Binder design against D-dopachrome decarboxylase from Stichopus japonicus

Target: MPLIFITTNLSKDKVPDNFISEFAEEVAHIMKKPIQVVTVAIRTDVQMFRFGSTDPAAVVMVRDLQPFDNPERNKKTSSGIINFVVEGLKLSPNRINTVMLPEDANCIGLGDGSLLSEKQH

Starting binder: SEEEEDLAEFLNDVAFILGPEAKEGLYKRYLKSGLTPDDTIDVANAAFKKAHEKGQETAEGFLSFFDEAAAVKRAEKAQ

Modelled complex:
């Protein structure tokens, strides 16, 4: 159940109108998940400091039910996400990184009041 | 293989979204199709998109759109 958050100091008007839907499709492709279980969001206009400056930057938080314990696969996942965001938002590739963190199905609550762990089999 | 594990996890997600009939139906189609696990996932995501666009987000609608897209994919590979 991929959950992807972009945080950036770019202003909202630098984000193309179709960026978020196209990003969701690309995440589904990269992570090999149904698009129906992908959530993506972007927060713009955030104050950021990175590698000595406040120049345009972004951090991408990548959450999924996998352990992220395969560095070669993590590199491919990260590279695919970074390349899409760099091209879509016109960022320098040295001003962006991912952080990949496992989810726990016991820690994901659903709208019907159940936990995701209660629906996995 | 890694690709087969990805498909197994994808199938579990399909069951979560559309129920066990969709999972079983997709797996049977994968076995008959000659598509790789990765190609099966890509075709299935095209089917999800089509099912949403047509308002047919059911196991039956999804599997119908999967069959359509898989037939095109197999024809391309035969050339």
């Amino acid at each position: 159940m991929p959950l992807i958050f972009i945080t950036t100091n770019l202003s909202k008007d630098k984000v193309p109108d179709n960026f978020i839907s196209e990003f969701a499709e690309e995440v589904a492709h990269i992570m090999k998940k149904p698009i129906q279980v992908v959530t993506v969001a972007i927060r713009t206009d955030v104050q950021m400091f990175r590698f000595g400056s406040t120049d345009p930057a972004a951090v991408v938080m990548v959450r999924d039910l996998q352990p992220f314990d395969n560095p070669e696969r993590n590199k491919k996942t990260s590279s695919g996400i970074i390349n899409f965001v760099v091209e879509g938002l016109k960022l320098s590739p040295n001003r962006i990184n991912t952080v990949m963190l496992p989810e726990d199905a016991n820690c994901i609550g659903l709208g019907d009041g159940s936990l995701l762990s209660e629906k996995q089999h | 293989s890694e690709e087969e594990e990805d498909l197994a996890e994808f199938l579990n997600d399909v069951a979560f979204i559309l129920g066990p009939e969709a999972k079983e139906g997709l797996y049977k189609r994968y076995l008959k199709s000659g598509l790789t696990p990765d190609d099966t996932i890509d075709v299935a995501n095209a089917a999800f998109k089509k099912a949403h666009e047509k308002g047919q987000e059911t196991a039956e609608g999804f599997l119908s759109f999967f069959d359509e897209a898989a037939a095109v994919k197999r024809a391309e590979k035969a050339q």

All structures and binding effects here are computed, not measured.

Mutant 1. The starting binder is the first template, meaning the best design so far. E2->K replaces a helix 1 glutamate that lies against target R73 and forms a salt bridge with it. The predicted direction of binding is downward. The lysine puts a positive charge beside the arginine, probably turning attraction into repulsion.

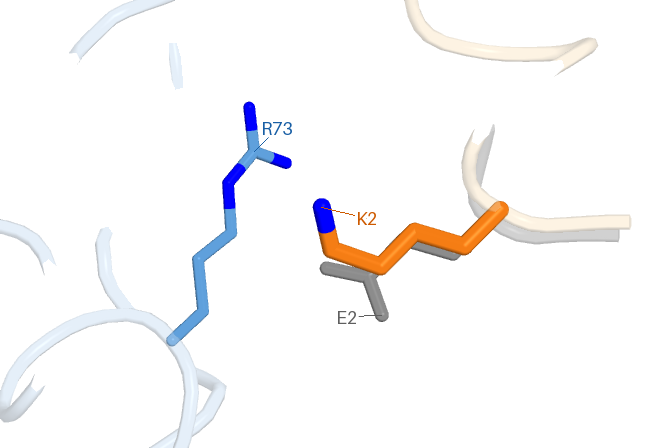
E2->K beside target R73, with the old side chain in gray, the new one in orange and target residues in blue. The close-ups each come from a single predicted structure, whose polar contacts are dashed; the description keeps to bonds found in a majority of the models.

Mutant 2. F10->W enlarges a helix 1 ring that rests on target K33 and P34. The predicted effect, judged against the template, is a reduction in binding. Tryptophan keeps both contacts, but binder D42 and N45 lose their hydrogen bonds to the target. The extra bulk may disturb how helix 3 sits.

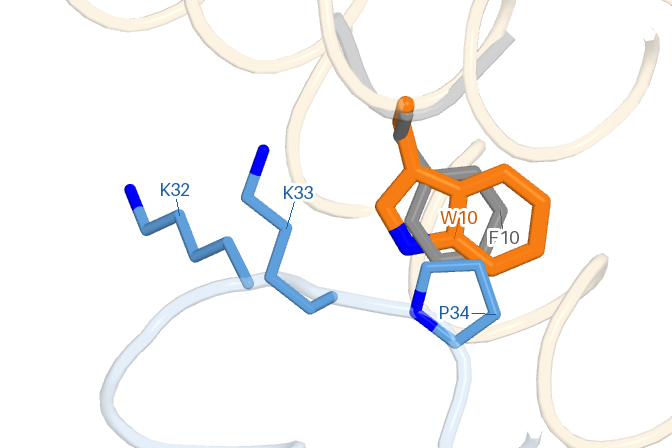
F10->W with target K32, K33 and P34.

Mutant 3. E2->S puts a small polar residue in place of the glutamate paired with target R73. As a result, predicted affinity decreases. Serine makes no lasting contact, and although binder E9 now pairs with R73, that apparently does not compensate. Removing the charge seems costly even without reversing it.

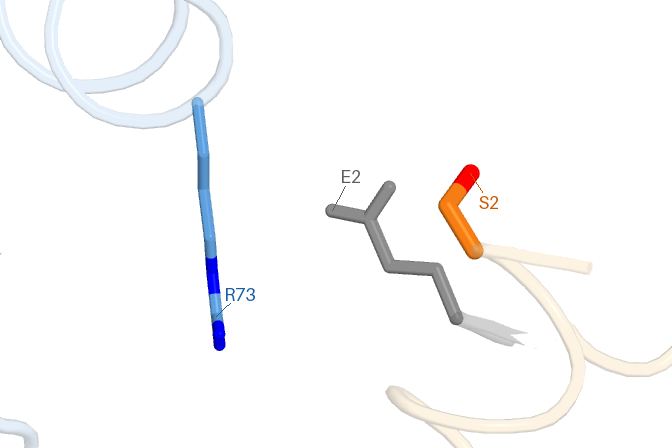
E2->S with target R73.

Mutant 4. D6->Y replaces a helix 1 aspartate that forms salt bridges with target K32 and R73. The mutant underperforms the template in predicted binding. Tyrosine touches both residues and hydrogen bonds to R73, but it is uncharged, and binder E2 loses its hold on R73 too. This basic patch appears to prefer acidic partners.

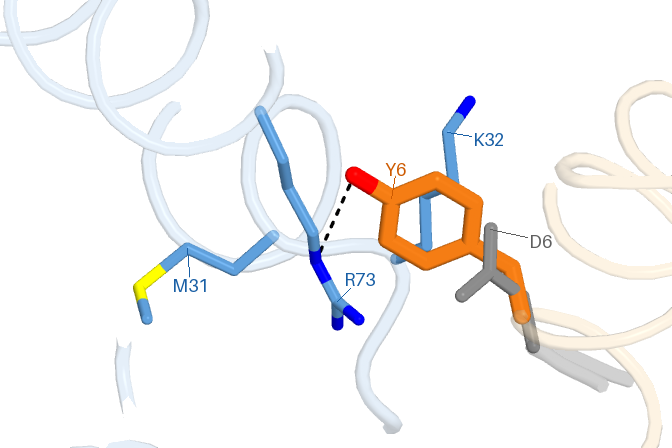
D6->Y with target M31, K32 and R73.

Mutant 5. N45->Y removes a helix 3 amide that hydrogen bonds to the backbone of target K33 and I35. The swap is expected to leave the binder about as potent as the template, which stays. The ring settles against target A28 and H29, and binder D13 and F16 gain contacts, while D42 and K49 lose their polar links. New packing may offset the lost bonds.

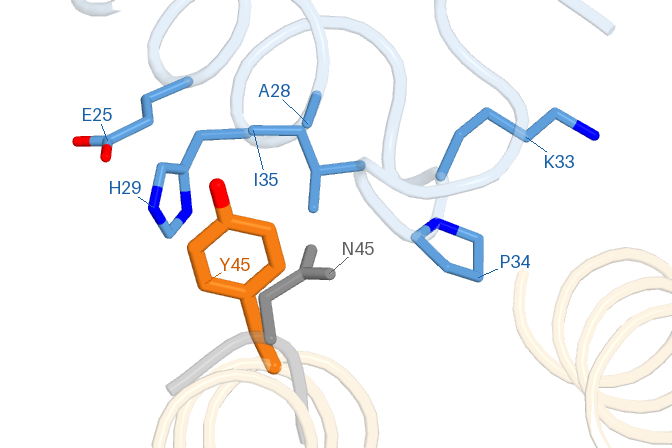
N45->Y with target E25, A28, H29, K33, P34 and I35.

Mutant 6. K49->Y replaces the helix 3 lysine that forms a salt bridge with target E25. Predicted binding moves downward. Tyrosine finds no stable partner on the target, so the likely cost is an interaction given up with nothing gained.

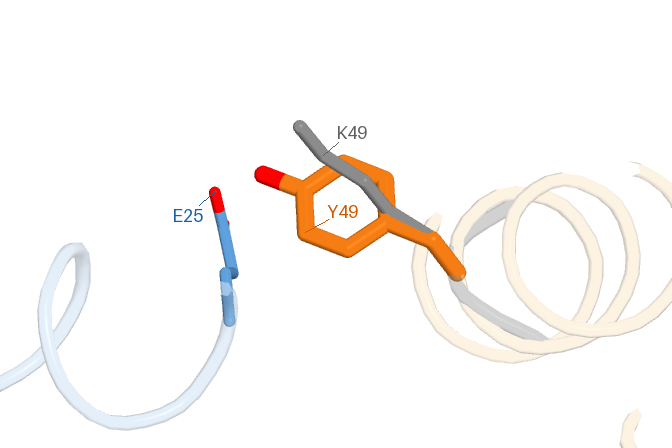
K49->Y with target E25.

Mutant 7. F48->E puts an acid in place of a helix 3 ring that covers target P34 and Q36. The computed effect on binding is a reduction. Glutamate hydrogen bonds to Q36 but leaves P34, and binder D42, N45 and K49 each lose a polar link, despite gains at E9 and D13. The ring probably helps seat helix 3 by covering the nonpolar proline.

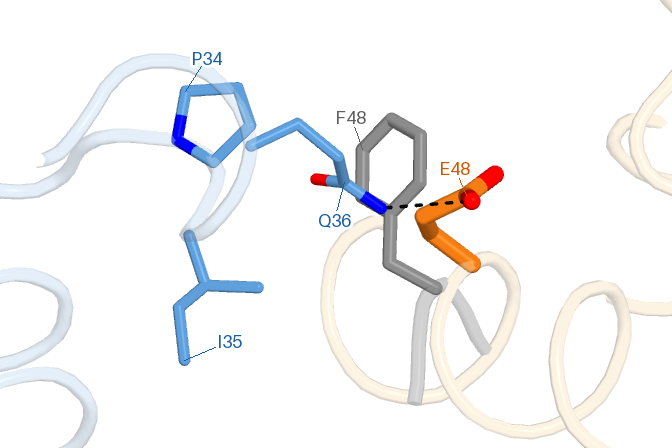
F48->E with target P34, I35 and Q36.

Mutant 8. N12->Q lengthens a helix 1 amide that has no regular contact with the target. Predicted affinity holds, and the template is unchanged. Glutamine also stays clear of the target, which probably explains the indifference.

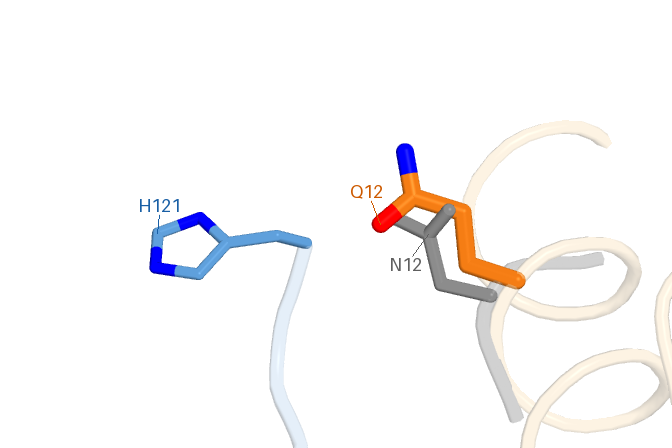
N12->Q with target H121.

Mutant 9. I17->V shortens a helix 1 side chain that touches target P34, Q36 and V37. The mutant is predicted to perform like the template and is not carried forward. Valine retains only Q36, suggesting that the other contacts are dispensable when the residue stays small and nonpolar.

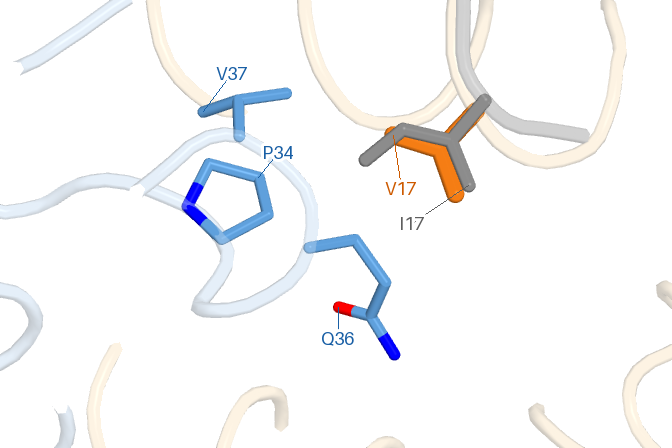
I17->V with target P34, Q36 and V37.

Mutant 10. K49->H again replaces the lysine paired with target E25. The model rates the binder about as potent as the template, which is retained. Histidine only grazes E25; binder D13 and F16 gain contacts, while D42 and N45 each lose a hydrogen bond. The lost salt bridge alone therefore cannot explain the tyrosine result, and the helix 1 gains may compensate here.

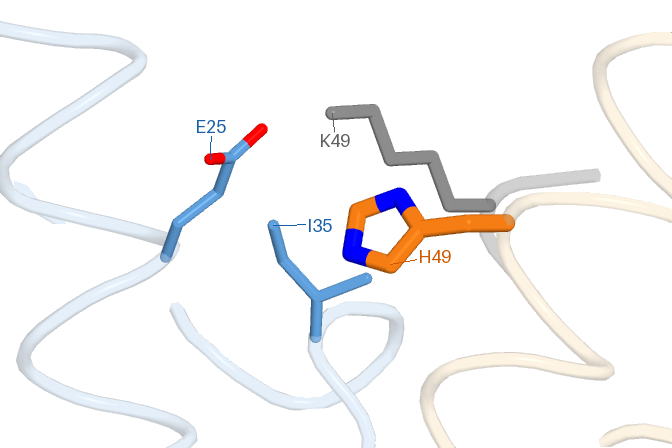
K49->H with target E25 and I35.

Mutant 11. I17->H brings a polar ring to the spot where isoleucine meets target P34, Q36 and V37. The direction of predicted binding is downward. Histidine keeps Q36 and V37 but loses P34. Since valine loses P34 without penalty, polarity or shape is the likelier problem.

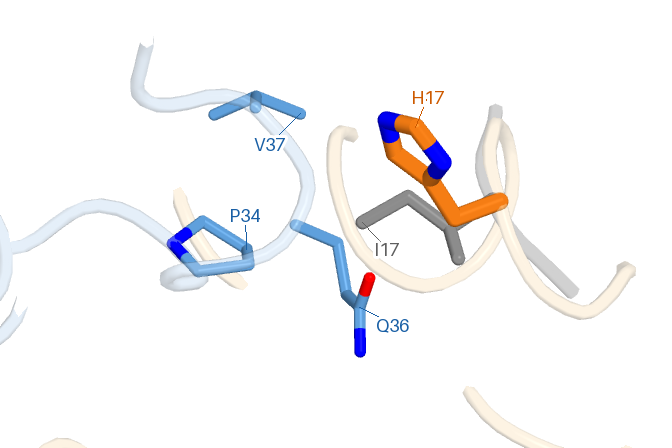
I17->H with target P34, Q36 and V37.

Mutant 12. F16->Y adds a hydroxyl to a helix 1 ring lying against target V37, L116 and K119. The predicted effect on binding is an improvement, and this mutant becomes the template. Tyrosine keeps those contacts, reaches target M1 and L110, and makes a backbone-to-backbone hydrogen bond with K119. Binder N12 and D13 also gain contacts. A closer fit along helix 1 seems to outweigh polar links lost by D42, N45 and K49, and the approach of binder E9 to the like-charged target D64.

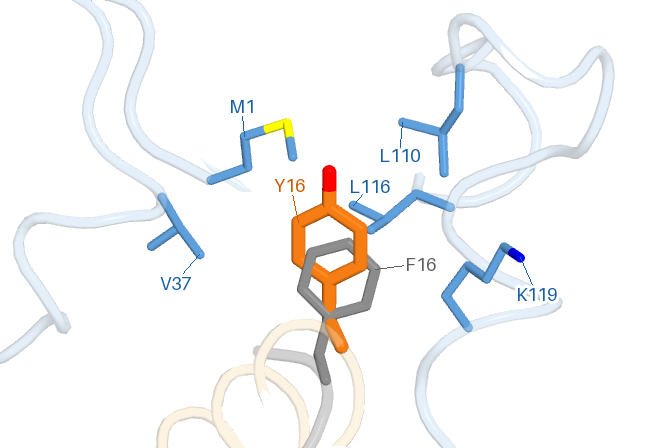
F16->Y with target M1, V37, L110, L116 and K119.

Mutant 13. E2->L removes a glutamate that, in the new template, pairs with target R73 and hydrogen bonds to target N70. Predicted affinity decreases sharply. Leucine merely brushes N70, and binder N12 and D13 lose their recently gained contacts. A nonpolar side chain apparently cannot replace the charge at this end of the helix.

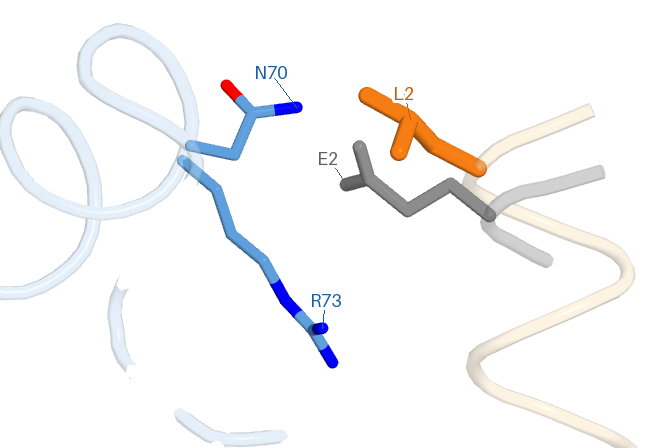
E2->L with target N70 and R73.

Mutant 14. D13->W replaces a helix 1 aspartate that forms a salt bridge with target K33 and touches P34 and V37. The mutant outperforms the template in predicted binding and takes its place, carrying Y16 along. Tryptophan spreads across target M1, K33, P34, V37, L65 and L116, and binder D42 regains its hydrogen bond to target H29, though N12 and A15 leave target Q120. Covering this largely nonpolar surface is probably worth more than the salt bridge.

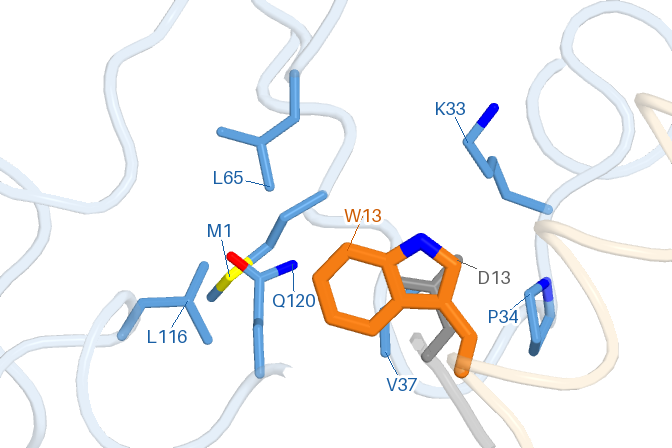
D13->W with target M1, K33, P34, V37, L65, L116 and Q120.

Mutant 15. N45->D turns an amide into an acid where it touches target P34 and hydrogen bonds to the backbone of K33 and I35. The swap is predicted to make the binder far less potent than the template. Aspartate loses these bonds and only skims the target. It cannot donate to backbone carbonyls, and because uncharged tyrosine was tolerated on the earlier template, a poorly accommodated negative charge is the likely extra cost.

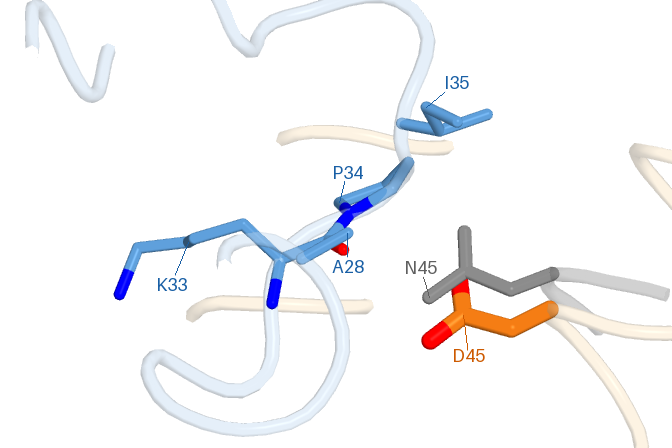
N45->D with target A28, K33, P34 and I35.

Mutant 16. A59->M enlarges a helix 4 residue that lies away from the interface. Predicted binding moves in neither direction, so the template stays. Methionine does not engage the target either, and a lost packing contact between binder D38 and target K32 seems to matter little.

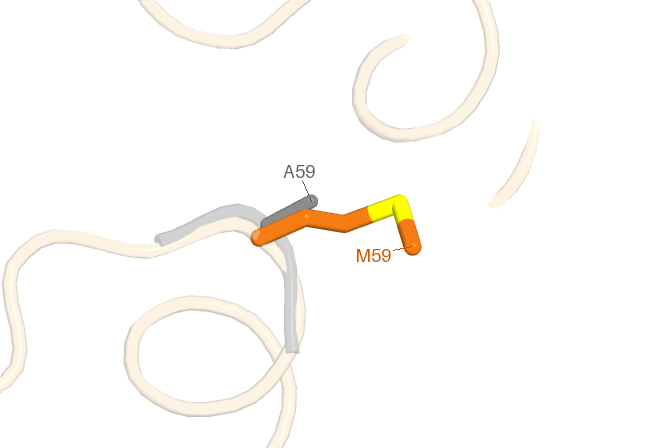
A59->M, with no target residue close enough to draw.

Mutant 17. E9->D shortens the helix 1 acid that pairs with target K33. The computed effect on binding is neutral, and the template is kept. Aspartate preserves the salt bridge, although binder W13 no longer touches K33. Either length of acid appears to serve.

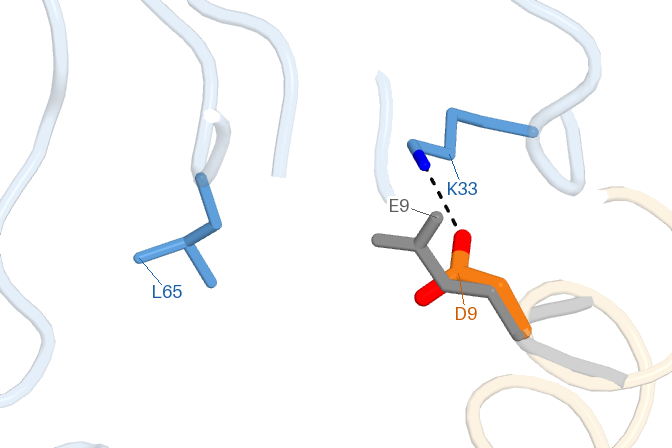
E9->D with target K33 and L65.

Mutant 18. E2->I puts a branched nonpolar residue in place of the glutamate paired with target R73. Predicted affinity falls steeply. Isoleucine has no persistent contact, and the binder sits differently on the target. With the other swaps at this position, this suggests that the charge pair helps position helix 1.

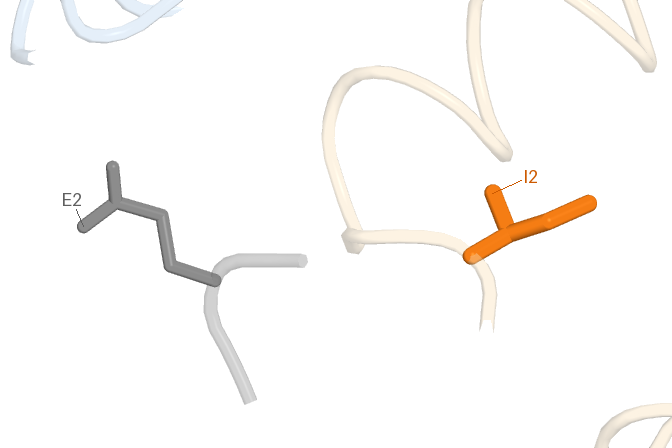
E2->I, with the old binder laid onto the new pose and no target residue close enough to draw.

The best design overall is mutant 14, which carries D13->W/F16->Y. It is predicted to bind far better than the starting binder, with a confidently modelled interface.

Final binder: SEEEEDLAEFLNWVAYILGPEAKEGLYKRYLKSGLTPDDTIDVANAAFKKAHEKGQETAEGFLSFFDEAAAVKRAEKAQ

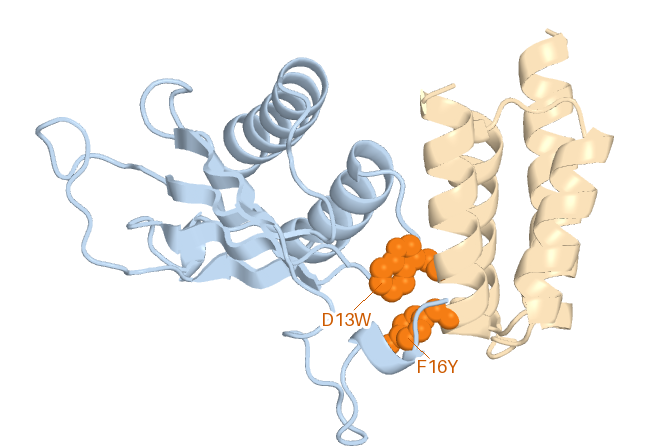
The final complex, with the target in pale blue, the binder in pale orange and the D13->W/F16->Y side chains as orange spheres.

The predictions favor a binder that combines aromatic packing with well-placed acids. On helix 1, W13 and Y16 cover the largely nonpolar target surface around V37 and L116, with W13 also reaching M1, P34 and L65. Binder F10 and F48 rest on target P34; tryptophan at 10 and glutamate at 48 are both disfavored. Position 17 suits isoleucine or valine rather than histidine.

Target K32, K33 and R73 call for negative charge. The predictions favor keeping binder E2, where basic, small polar and nonpolar replacements all fare worse, along with D6 and either acid at position 9. On helix 3, D38, I41 and D42 meet target K32 and H29, but none was itself tested. Position 45, facing the target backbone, accepts asparagine or, on the starting binder, tyrosine, while aspartate is strongly disfavored. Position 49, near target E25, takes lysine or histidine better than tyrosine. The swaps tried at 12 and 59, which make no direct contact, offer no predicted gain.